# Nanobody mutations at the surface of a GYD domain-containing protein

The target is a GYD domain-containing protein from a Chloroflexota bacterium.

Target sequence: MATYIMLLKWTQQGVRAVTEAPDRIKQNRATADQMGIRSVGIWVTMGEYDLAAVFDAPDDQTMAAFALAVARRENSTSQTMRAFSEDEFVQIASGLPKDAGG

Starting nanobody, numbered sequentially along the chain: QVQLVESGGGLVQAGGSLRLSCAASGSISSIYNVGWYRQAPGKERELVAAIIISRGTTYYADSVKGRFTISRDNAKNTVYLQMNSLKPEDTAVYYCAALDLTLLYFYWGQGTQVTVSS

Predicted structure:
Amino acid sequence: MATYIMLLKWTQQGVRAVTEAPDRIKQNRATADQMGIRSVGIWVTMGEYDLAAVFDAPDDQTMAAFALAVARRENSTSQTMRAFSEDEFVQIASGLPKDAGG
Amino acid sequence: QVQLVESGGGLVQAGGSLRLSCAASGSISSIYNVGWYRQAPGKERELVAAIIISRGTTYYADSVKGRFTISRDNAKNTVYLQMNSLKPEDTAVYYCAALDLTLLYFYWGQGTQVTVSS
């Protein structure tokens, strides 16, 4: 399982029907669930982005398929970032070559 | 349109095994994956296992991992759930669901009862 952060903006179509957004979010969670993607958290936001979500997905291909499936409904566009927890980052950093001065 | 028919449910003693089948027919070329769900009385429906039809990649809920195995036979358009080491808490109606990613739509079967007695 890998962690991803998705930042999403409504399109004009999506905002015109924004009262349907709760149902769209519910449908997208059900889709993610059956794809083996766990919804860690979902927030509707104000500012540059309209929704931020955190997912754990089994691999990049699965997460990409989910993001594209959502985008094809034309209610939103998104940016998806592969994320590493603080603990995961400690492991990544520990694998880098040590300072040669030692 | 996609039609799903579950079979293989029944009554079994704790520790026993059952194999559920989900046979798909109709316009199945757009189905991305198939999942098995269960719903016990008074509880919400929960995903148990899923399999990506083209790749065979599987996913399992923690509560069944190591005991249940999902598999597919694409020639027969059938997905199986092998349930081993059954416990009374596995008692539920089991449903299969096919996910169409083009439509963002689920097709559901009618369900099959699984009852595990002590």
């Amino acid at each position: 399982m890998a962690t991803y952060i998705m930042l999403l903006k409504w399109t004009q179509q999506g905002v015109r029907a924004v009262t349907e957004a709760p149902d769209r979010i519910k449908q997208n969670r059900a889709t993610a669930d059956q794809m083996g993607i766990r919804s860690v958290g979902i927030w509707v936001t104000m500012g540059e982005y309209d929704l931020a979500a955190v997912f754990d997905a089994p691999d990049d291909q699965t997460m990409a398929a989910f993001a594209l499936a959502v985008a094809r409904r034309e209610n939103s566009t998104s940016q998806t970032m592969r994320a590493f927890s603080e603990d995961e980052f400690v492991q990544i950093a520990s694998g880098l070559p040590k300072d040669a001065g030692g | 349109q996609v039609q799903l028919v579950e079979s293989g449910g029944g009554l079994v003693q704790a520790g026993g095994s059952l194999r559920l089948s989900c046979a798909a027919s109709g316009s199945i070329s757009s189905i991305y994956n198939v999942g098995w769900y269960r719903q016990a009385p008074g509880k919400e429906r929960e995903l148990v296992a899923a399999i990506i039809i083209s790749r065979g990649t599987t996913y399992y809920a923690d509560s069944v991992k190591g005991r249940f195995t999902i598999s597919r036979d694409n020639a027969k358009n059938t997905v199986y759930l092998q349930m081993n080491s059954l416990k009374p808490e596995d008692t539920a109606v089991y449903y299969c669901a096919a996910l169409d990613l083009t439509l963002l739509y689920f097709y559901w079967g009618q369900g099959t009862q699984v009852t595990v007695s002590s």

Every structure and binding outcome described here is a computational prediction rather than a measurement.

## The CDR loops against the target's helices

Is the nanobody mutation Asn33Gln something I'd regret ordering?

Result: Probably; predicted binding is far worse than for the starting design, our first reference. In CDR1, Asn33 rests against target Gln34 and hydrogen-bonds to its side chain and backbone. With glutamine, no reliable complex emerges. The amide is retained but reaches one carbon farther, which suggests that length matters here.

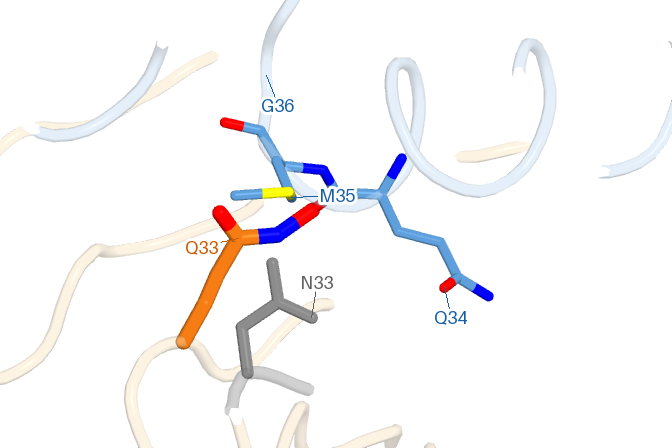
Asn33Gln is shown with the old side chain gray, the new one orange, and target Gln34, Met35 and Gly36 blue. In every panel, a dashed line is a polar contact in that particular model; the text goes by what most predictions agree on, which may be fewer bonds.

Should I prioritize Leu104Met when choosing which binders to make?

Result: Yes; predicted binding rises, and this design becomes the reference. In CDR3, Leu104 lies against target Thr31, Ala69 and Arg73, and its backbone hydrogen-bonds to target Gln27. Methionine keeps all of this and also reaches target Asn28 and Val70, probably because its longer, unbranched side chain fits farther between the helices.

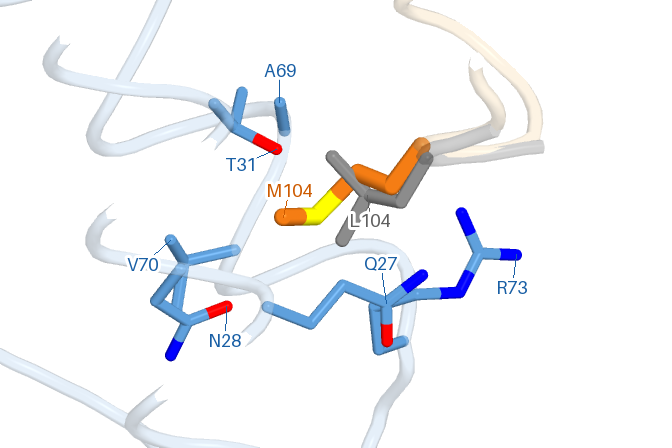
Leu104Met is shown among target Gln27, Asn28, Thr31, Ala69, Val70 and Arg73.

Would Arg55Gly with Tyr59Met disrupt binding to the target?

Result: Yes, predicted binding is severely disrupted. In the reference's CDR2, Arg55 hydrogen-bonds to target Gln61, while Tyr59 covers target Met35 and Gly36. The variant cannot be placed with confidence. Losing either the long polar side chain or the aromatic ring could be responsible.

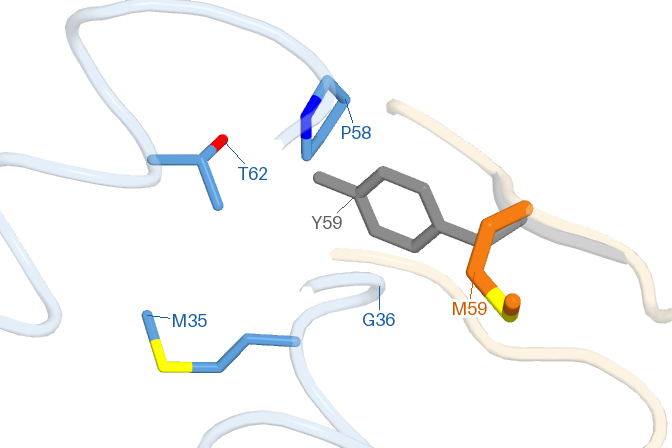
Tyr59Met, overlaid on the reference pose, appears with target Met35, Gly36, Pro58 and Thr62.

In which direction do Ala98Lys and Leu99Trp together push binding?

Result: Sharply downward in the prediction. In CDR3, Ala98 only grazes target Gln34, and Leu99 leans on target Thr31. The variant has no dependable bound arrangement. Both replacements are larger and one adds a charge, so crowding is plausible, though neither mutation can be singled out.

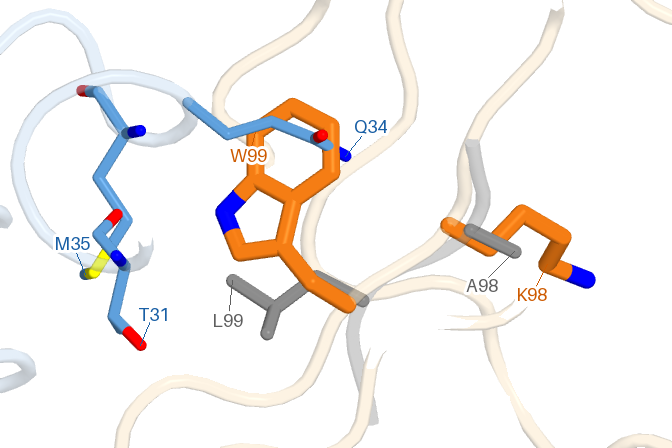
Ala98Lys and Leu99Trp, overlaid on the reference pose, appear with target Thr31, Gln34 and Met35.

## The surface around target Met35 and Ala69

Which label fits Leu101Tyr with Met104Glu: gain, loss or neutral?

Result: Loss of predicted binding. In CDR3, Leu101 touches target Met35 and Ala69, whereas tyrosine finds no lasting contact. Glu104 keeps the backbone bond to target Gln27, but of methionine's packing partners only Arg73 remains. Binder Leu103 moves onto target Met35, Ala65 and Ala69, while binder Leu99 leaves target Thr31 and binder Thr102 loses its backbone bond to target Arg73.

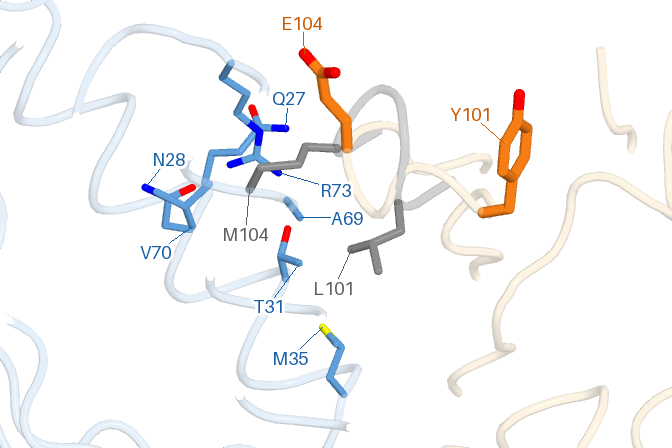
Leu101Tyr and Met104Glu are shown with target Gln27, Asn28, Thr31, Met35, Ala69, Val70 and Arg73.

Quick sanity check on Tyr32Glu: gain, loss or wash?

Result: A large predicted loss. The Tyr32 ring in CDR1 sits against target Met35. Glutamate holds no steady contact, and the nanobody adopts a different pose. A carboxylate is probably a poor partner for the nonpolar methionine.

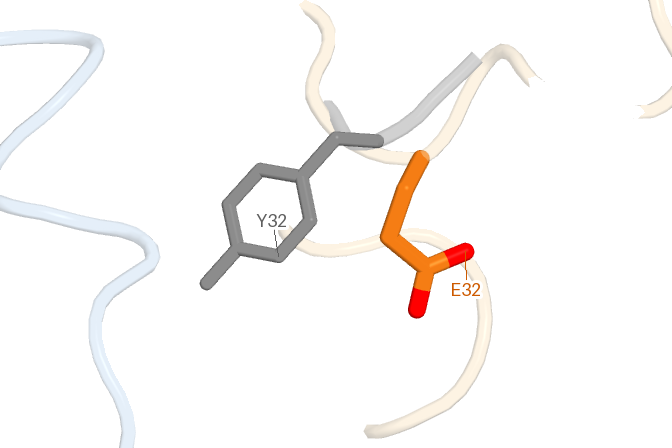
Tyr32Glu is shown with the old binder laid onto the new pose and no target residue near enough to draw.

Would I regret ordering Met104Glu on its own?

Result: Probably; predicted binding gets worse. Again the residue retains only its backbone bond to target Gln27 and its packing against target Arg73. Binder Leu103 takes over target Met35 and Ala69 from Leu101, and binder Ala50 parts from target Gln34. No salt bridge to the arginine appears, so this site seems to value nonpolar packing over an opposite charge.

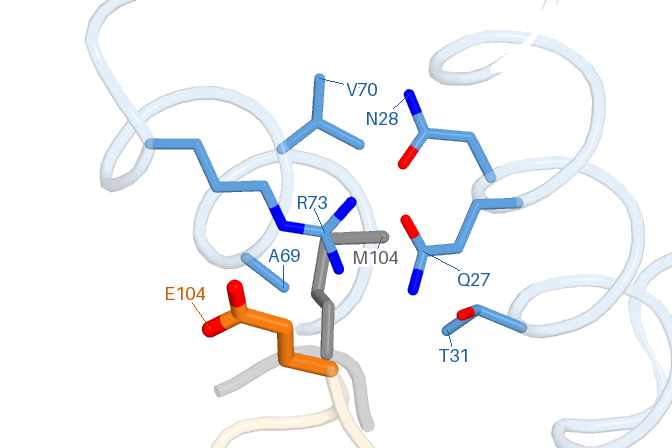
Met104Glu is shown among target Gln27, Asn28, Thr31, Ala69, Val70 and Arg73.

## In and around the region of target Gln34, Met35 and Gln61

Does Ile52Leu deserve priority among the binders to make?

Result: Yes; predicted binding rises, and the reference now carries Ile52Leu alongside Leu104Met. Neither side chain at this CDR2 position touches the target consistently, so the contacts do not explain the gain.

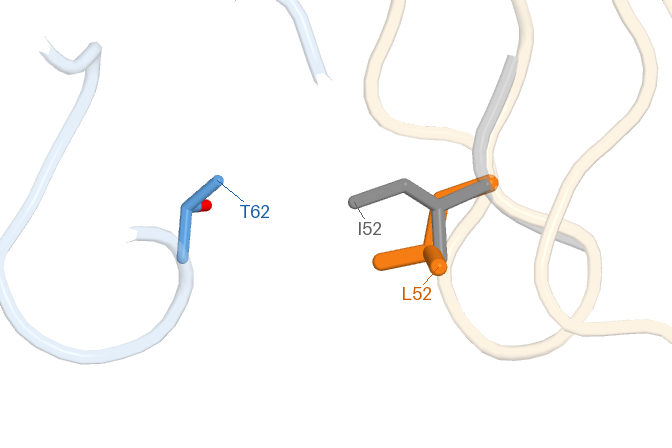
Ile52Leu is shown near target Thr62.

Would Gly35Ser disrupt binding?

Result: Yes, modelled binding is badly disrupted. Binder Gly35, in CDR1, just brushes target Gln34, and serine leaves the complex without a trustworthy pose. Glycine has no side chain, so it may be leaving room that the target's glutamine needs.

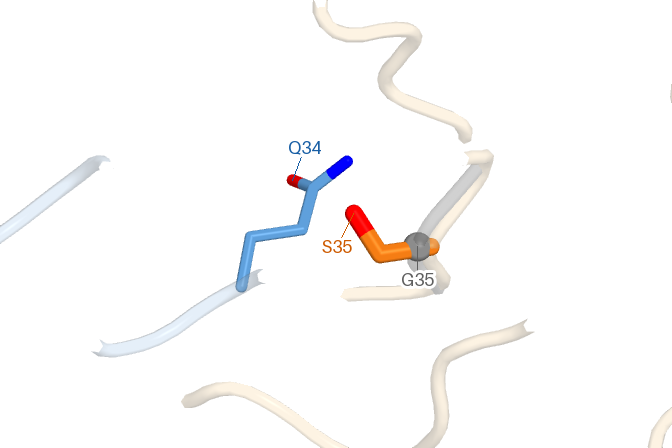
Gly35Ser, overlaid on the reference pose, appears beside target Gln34.

Which way does Arg55Lys push binding?

Result: Nowhere much; predicted binding stays about the same, and the reference keeps arginine. In this reference, Arg55 only skims target Gln61. Lysine, also long and positively charged, hydrogen-bonds to that residue, but the added bond brings no clear advantage.

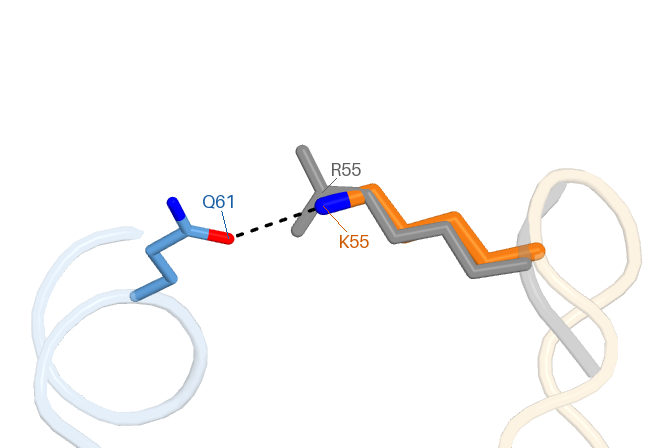
Arg55Lys is shown beside target Gln61.

Is Leu101Gly best labelled gain, loss or neutral?

Result: Loss, and a large one in the prediction. Glycine gives up leucine's contacts with target Met35 and Ala69. Binder Leu103 steps in, but Thr102 loses its backbone bond to target Arg73, and Met104 loses its hold on target Gln27 and Asn28. Leu101 therefore seems to help seat the neighbouring stretch of CDR3.

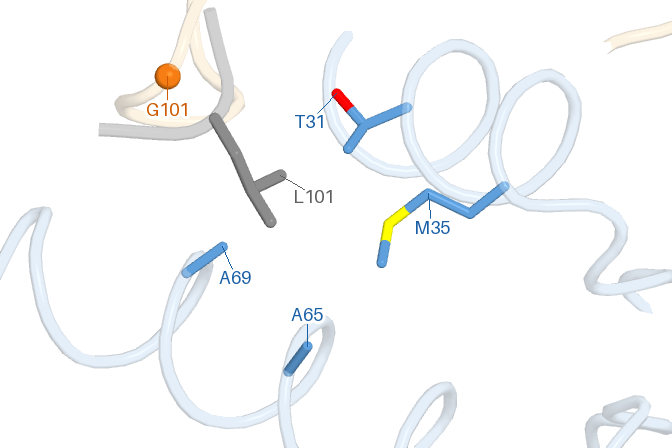
Leu101Gly is shown with target Thr31, Met35, Ala65 and Ala69.

Quick check on Asn33Ser with Tyr59Phe: gain, loss or wash?

Result: A predicted gain, and both mutations join the reference. Ser33 preserves asparagine's contacts with target Gln34 and adds a hydrogen bond from its own backbone. Tyr59 touches only target Gly36 in the outgoing reference, whereas Phe59 also meets Met35 and Pro58. Binder Leu52 now reaches target Met35, and Arg55 gains a salt bridge to target Asp59 and a hydrogen bond to target Thr62. The smaller side chains may permit a closer fit, but the credit cannot be divided between them.

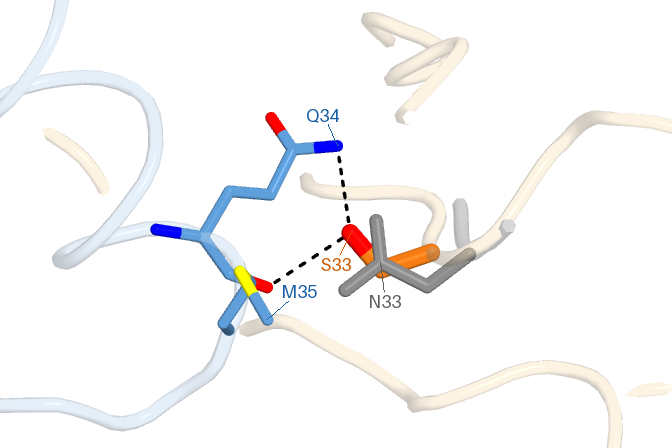
Asn33Ser is shown beside target Gln34 and Met35.

## CDR3, CDR1 and the edges of the site

Is Leu101Phe with Phe106Ala an order I'd regret?

Result: Probably; predicted binding gets much worse. In the reference's CDR3, Leu101 contacts target Met35 and Ala69, and Phe106 lies across target Ala30, Thr31 and Gln34. The variant yields no convincing complex. Added bulk at 101, the missing ring at 106, or both could account for this.

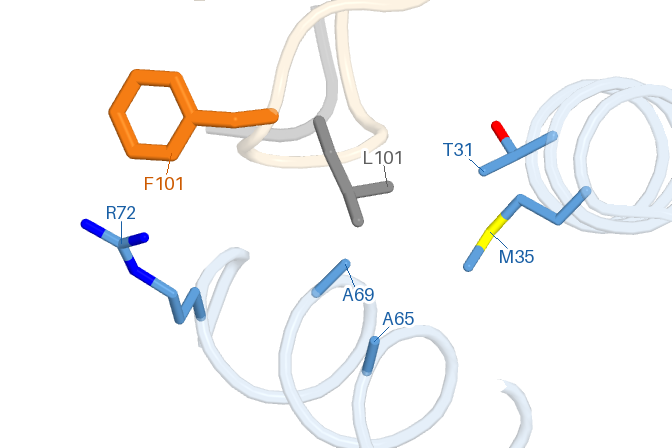
Leu101Phe, overlaid on the reference pose, appears with target Thr31, Met35, Ala65, Ala69 and Arg72.

Should I prioritize Ile28Thr?

Result: There is no particular reason to; predicted binding is essentially unchanged, and the reference stays. Neither residue at this CDR1 position makes a persistent target contact, which probably explains why a more polar side chain is tolerated.

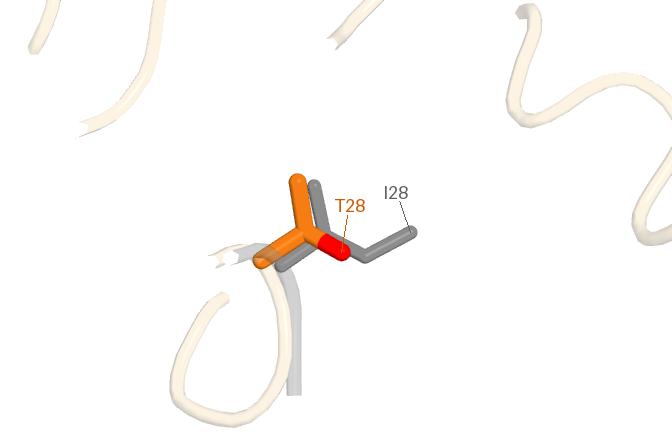
Ile28Thr is shown with no target residue close enough to draw.

Would Gly35Thr disrupt binding to the target?

Result: Yes, the predicted disruption is severe. Like glycine, threonine hardly meets target Gln34. However, binder Ser33 loses hydrogen bonds to that glutamine and Ala50 loses contact with it, although binder Leu99 now touches it. As with serine, a side chain at binder position 35 appears to interfere with how the glutamine is held.

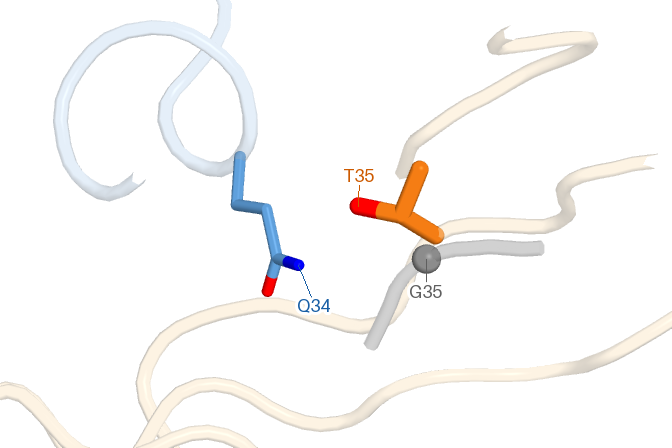
Gly35Thr is shown beside target Gln34.

In which direction does Phe106Tyr move binding?

Result: Steeply downward, as modelled. Phenylalanine's packing against target Ala30, Thr31 and Gln34 gives way to hydrogen bonds with the backbone of Ala30 and Thr31. Binder Leu99 shifts from target Thr31 and Met35 to Gln34, and binder Leu103 replaces Leu101 on target Met35. Accommodating the hydroxyl seems to cost more in packing than the new bonds return.

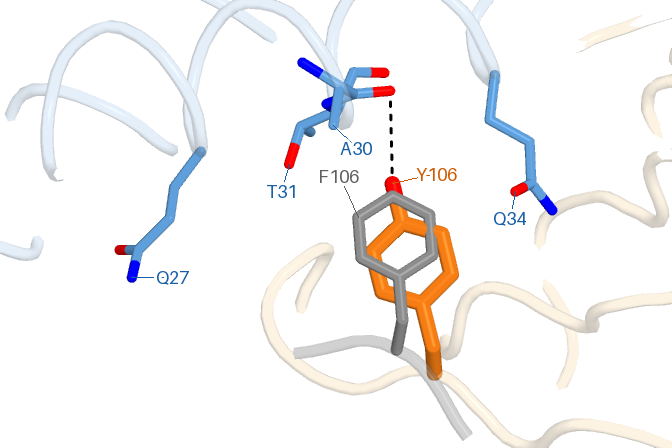
Phe106Tyr is shown with target Gln27, Ala30, Thr31 and Gln34.

How should Tyr32Leu with Arg55Ser be labelled: gain, loss or neutral?

Result: A large loss of predicted binding. Leu32 still touches target Met35 but misses Ala65, which tyrosine reaches. Ser55 keeps none of arginine's contacts with target Asp59, Gln61 and Thr62. CDR3 also loses its backbone bonds to target Gln27 and Arg73, and Leu101 leaves target Met35. Both replacements may be too short, but their separate effects are unknown.

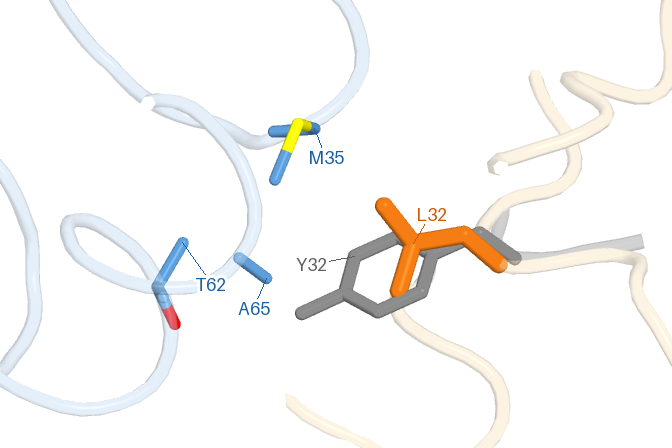
Tyr32Leu is shown with target Met35, Thr62 and Ala65.

Quick sanity check on Phe106Asp: gain, loss or wash?

Result: A heavy predicted loss. The ring that covers target Ala30, Thr31 and Gln34 becomes a short, charged side chain, and no reliable pose is found. Together with the tyrosine design, this suggests that the patch prefers a wholly nonpolar partner.

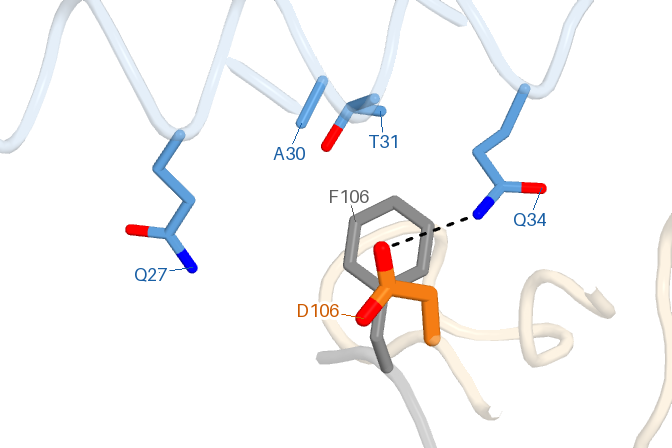
Phe106Asp is shown with target Gln27, Ala30, Thr31 and Gln34.

## The interface as a whole

The best design combines Asn33Ser, Ile52Leu, Tyr59Phe and Leu104Met. It is predicted to bind far better than the starting nanobody, with a confidently modelled interface.

Final sequence: QVQLVESGGGLVQAGGSLRLSCAASGSISSIYSVGWYRQAPGKERELVAAILISRGTTFYADSVKGRFTISRDNAKNTVYLQMNSLKPEDTAVYYCAALDLTLMYFYWGQGTQVTVSS

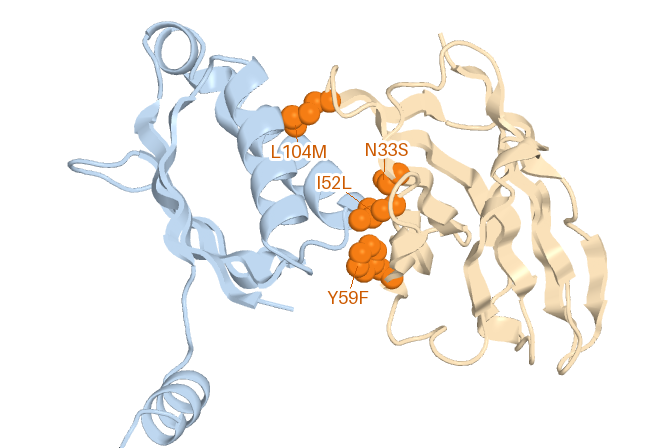
The final complex shows the target in pale blue, the binder in pale orange, and side chains that differ from the start as orange spheres.

The predictions favor a binder that encloses target Gln34. A short polar residue at binder position 33, framework Tyr37 and the Ala97 backbone supply hydrogen bonds, while Gly35 appears to leave the necessary space.

Across the helices, they favor nonpolar CDR3 side chains: leucines at 99 and 101, flexible methionine at 104 and phenylalanine at 106. Binder Tyr32, Leu52 and Phe59 gather around target Met35. A long, positive side chain suits binder position 55, near target Asp59 and Gln61, where lysine does about as well as arginine in the one background tested.

The predictions disfavor serine or threonine at binder position 35, glutamine at 33, glutamate at 32 or 104, glycine at 101, and a hydroxyl or negative charge at 106. Extra bulk at 98, 99 or 101 and short residues at 55 also look risky, although that evidence comes only from paired mutations.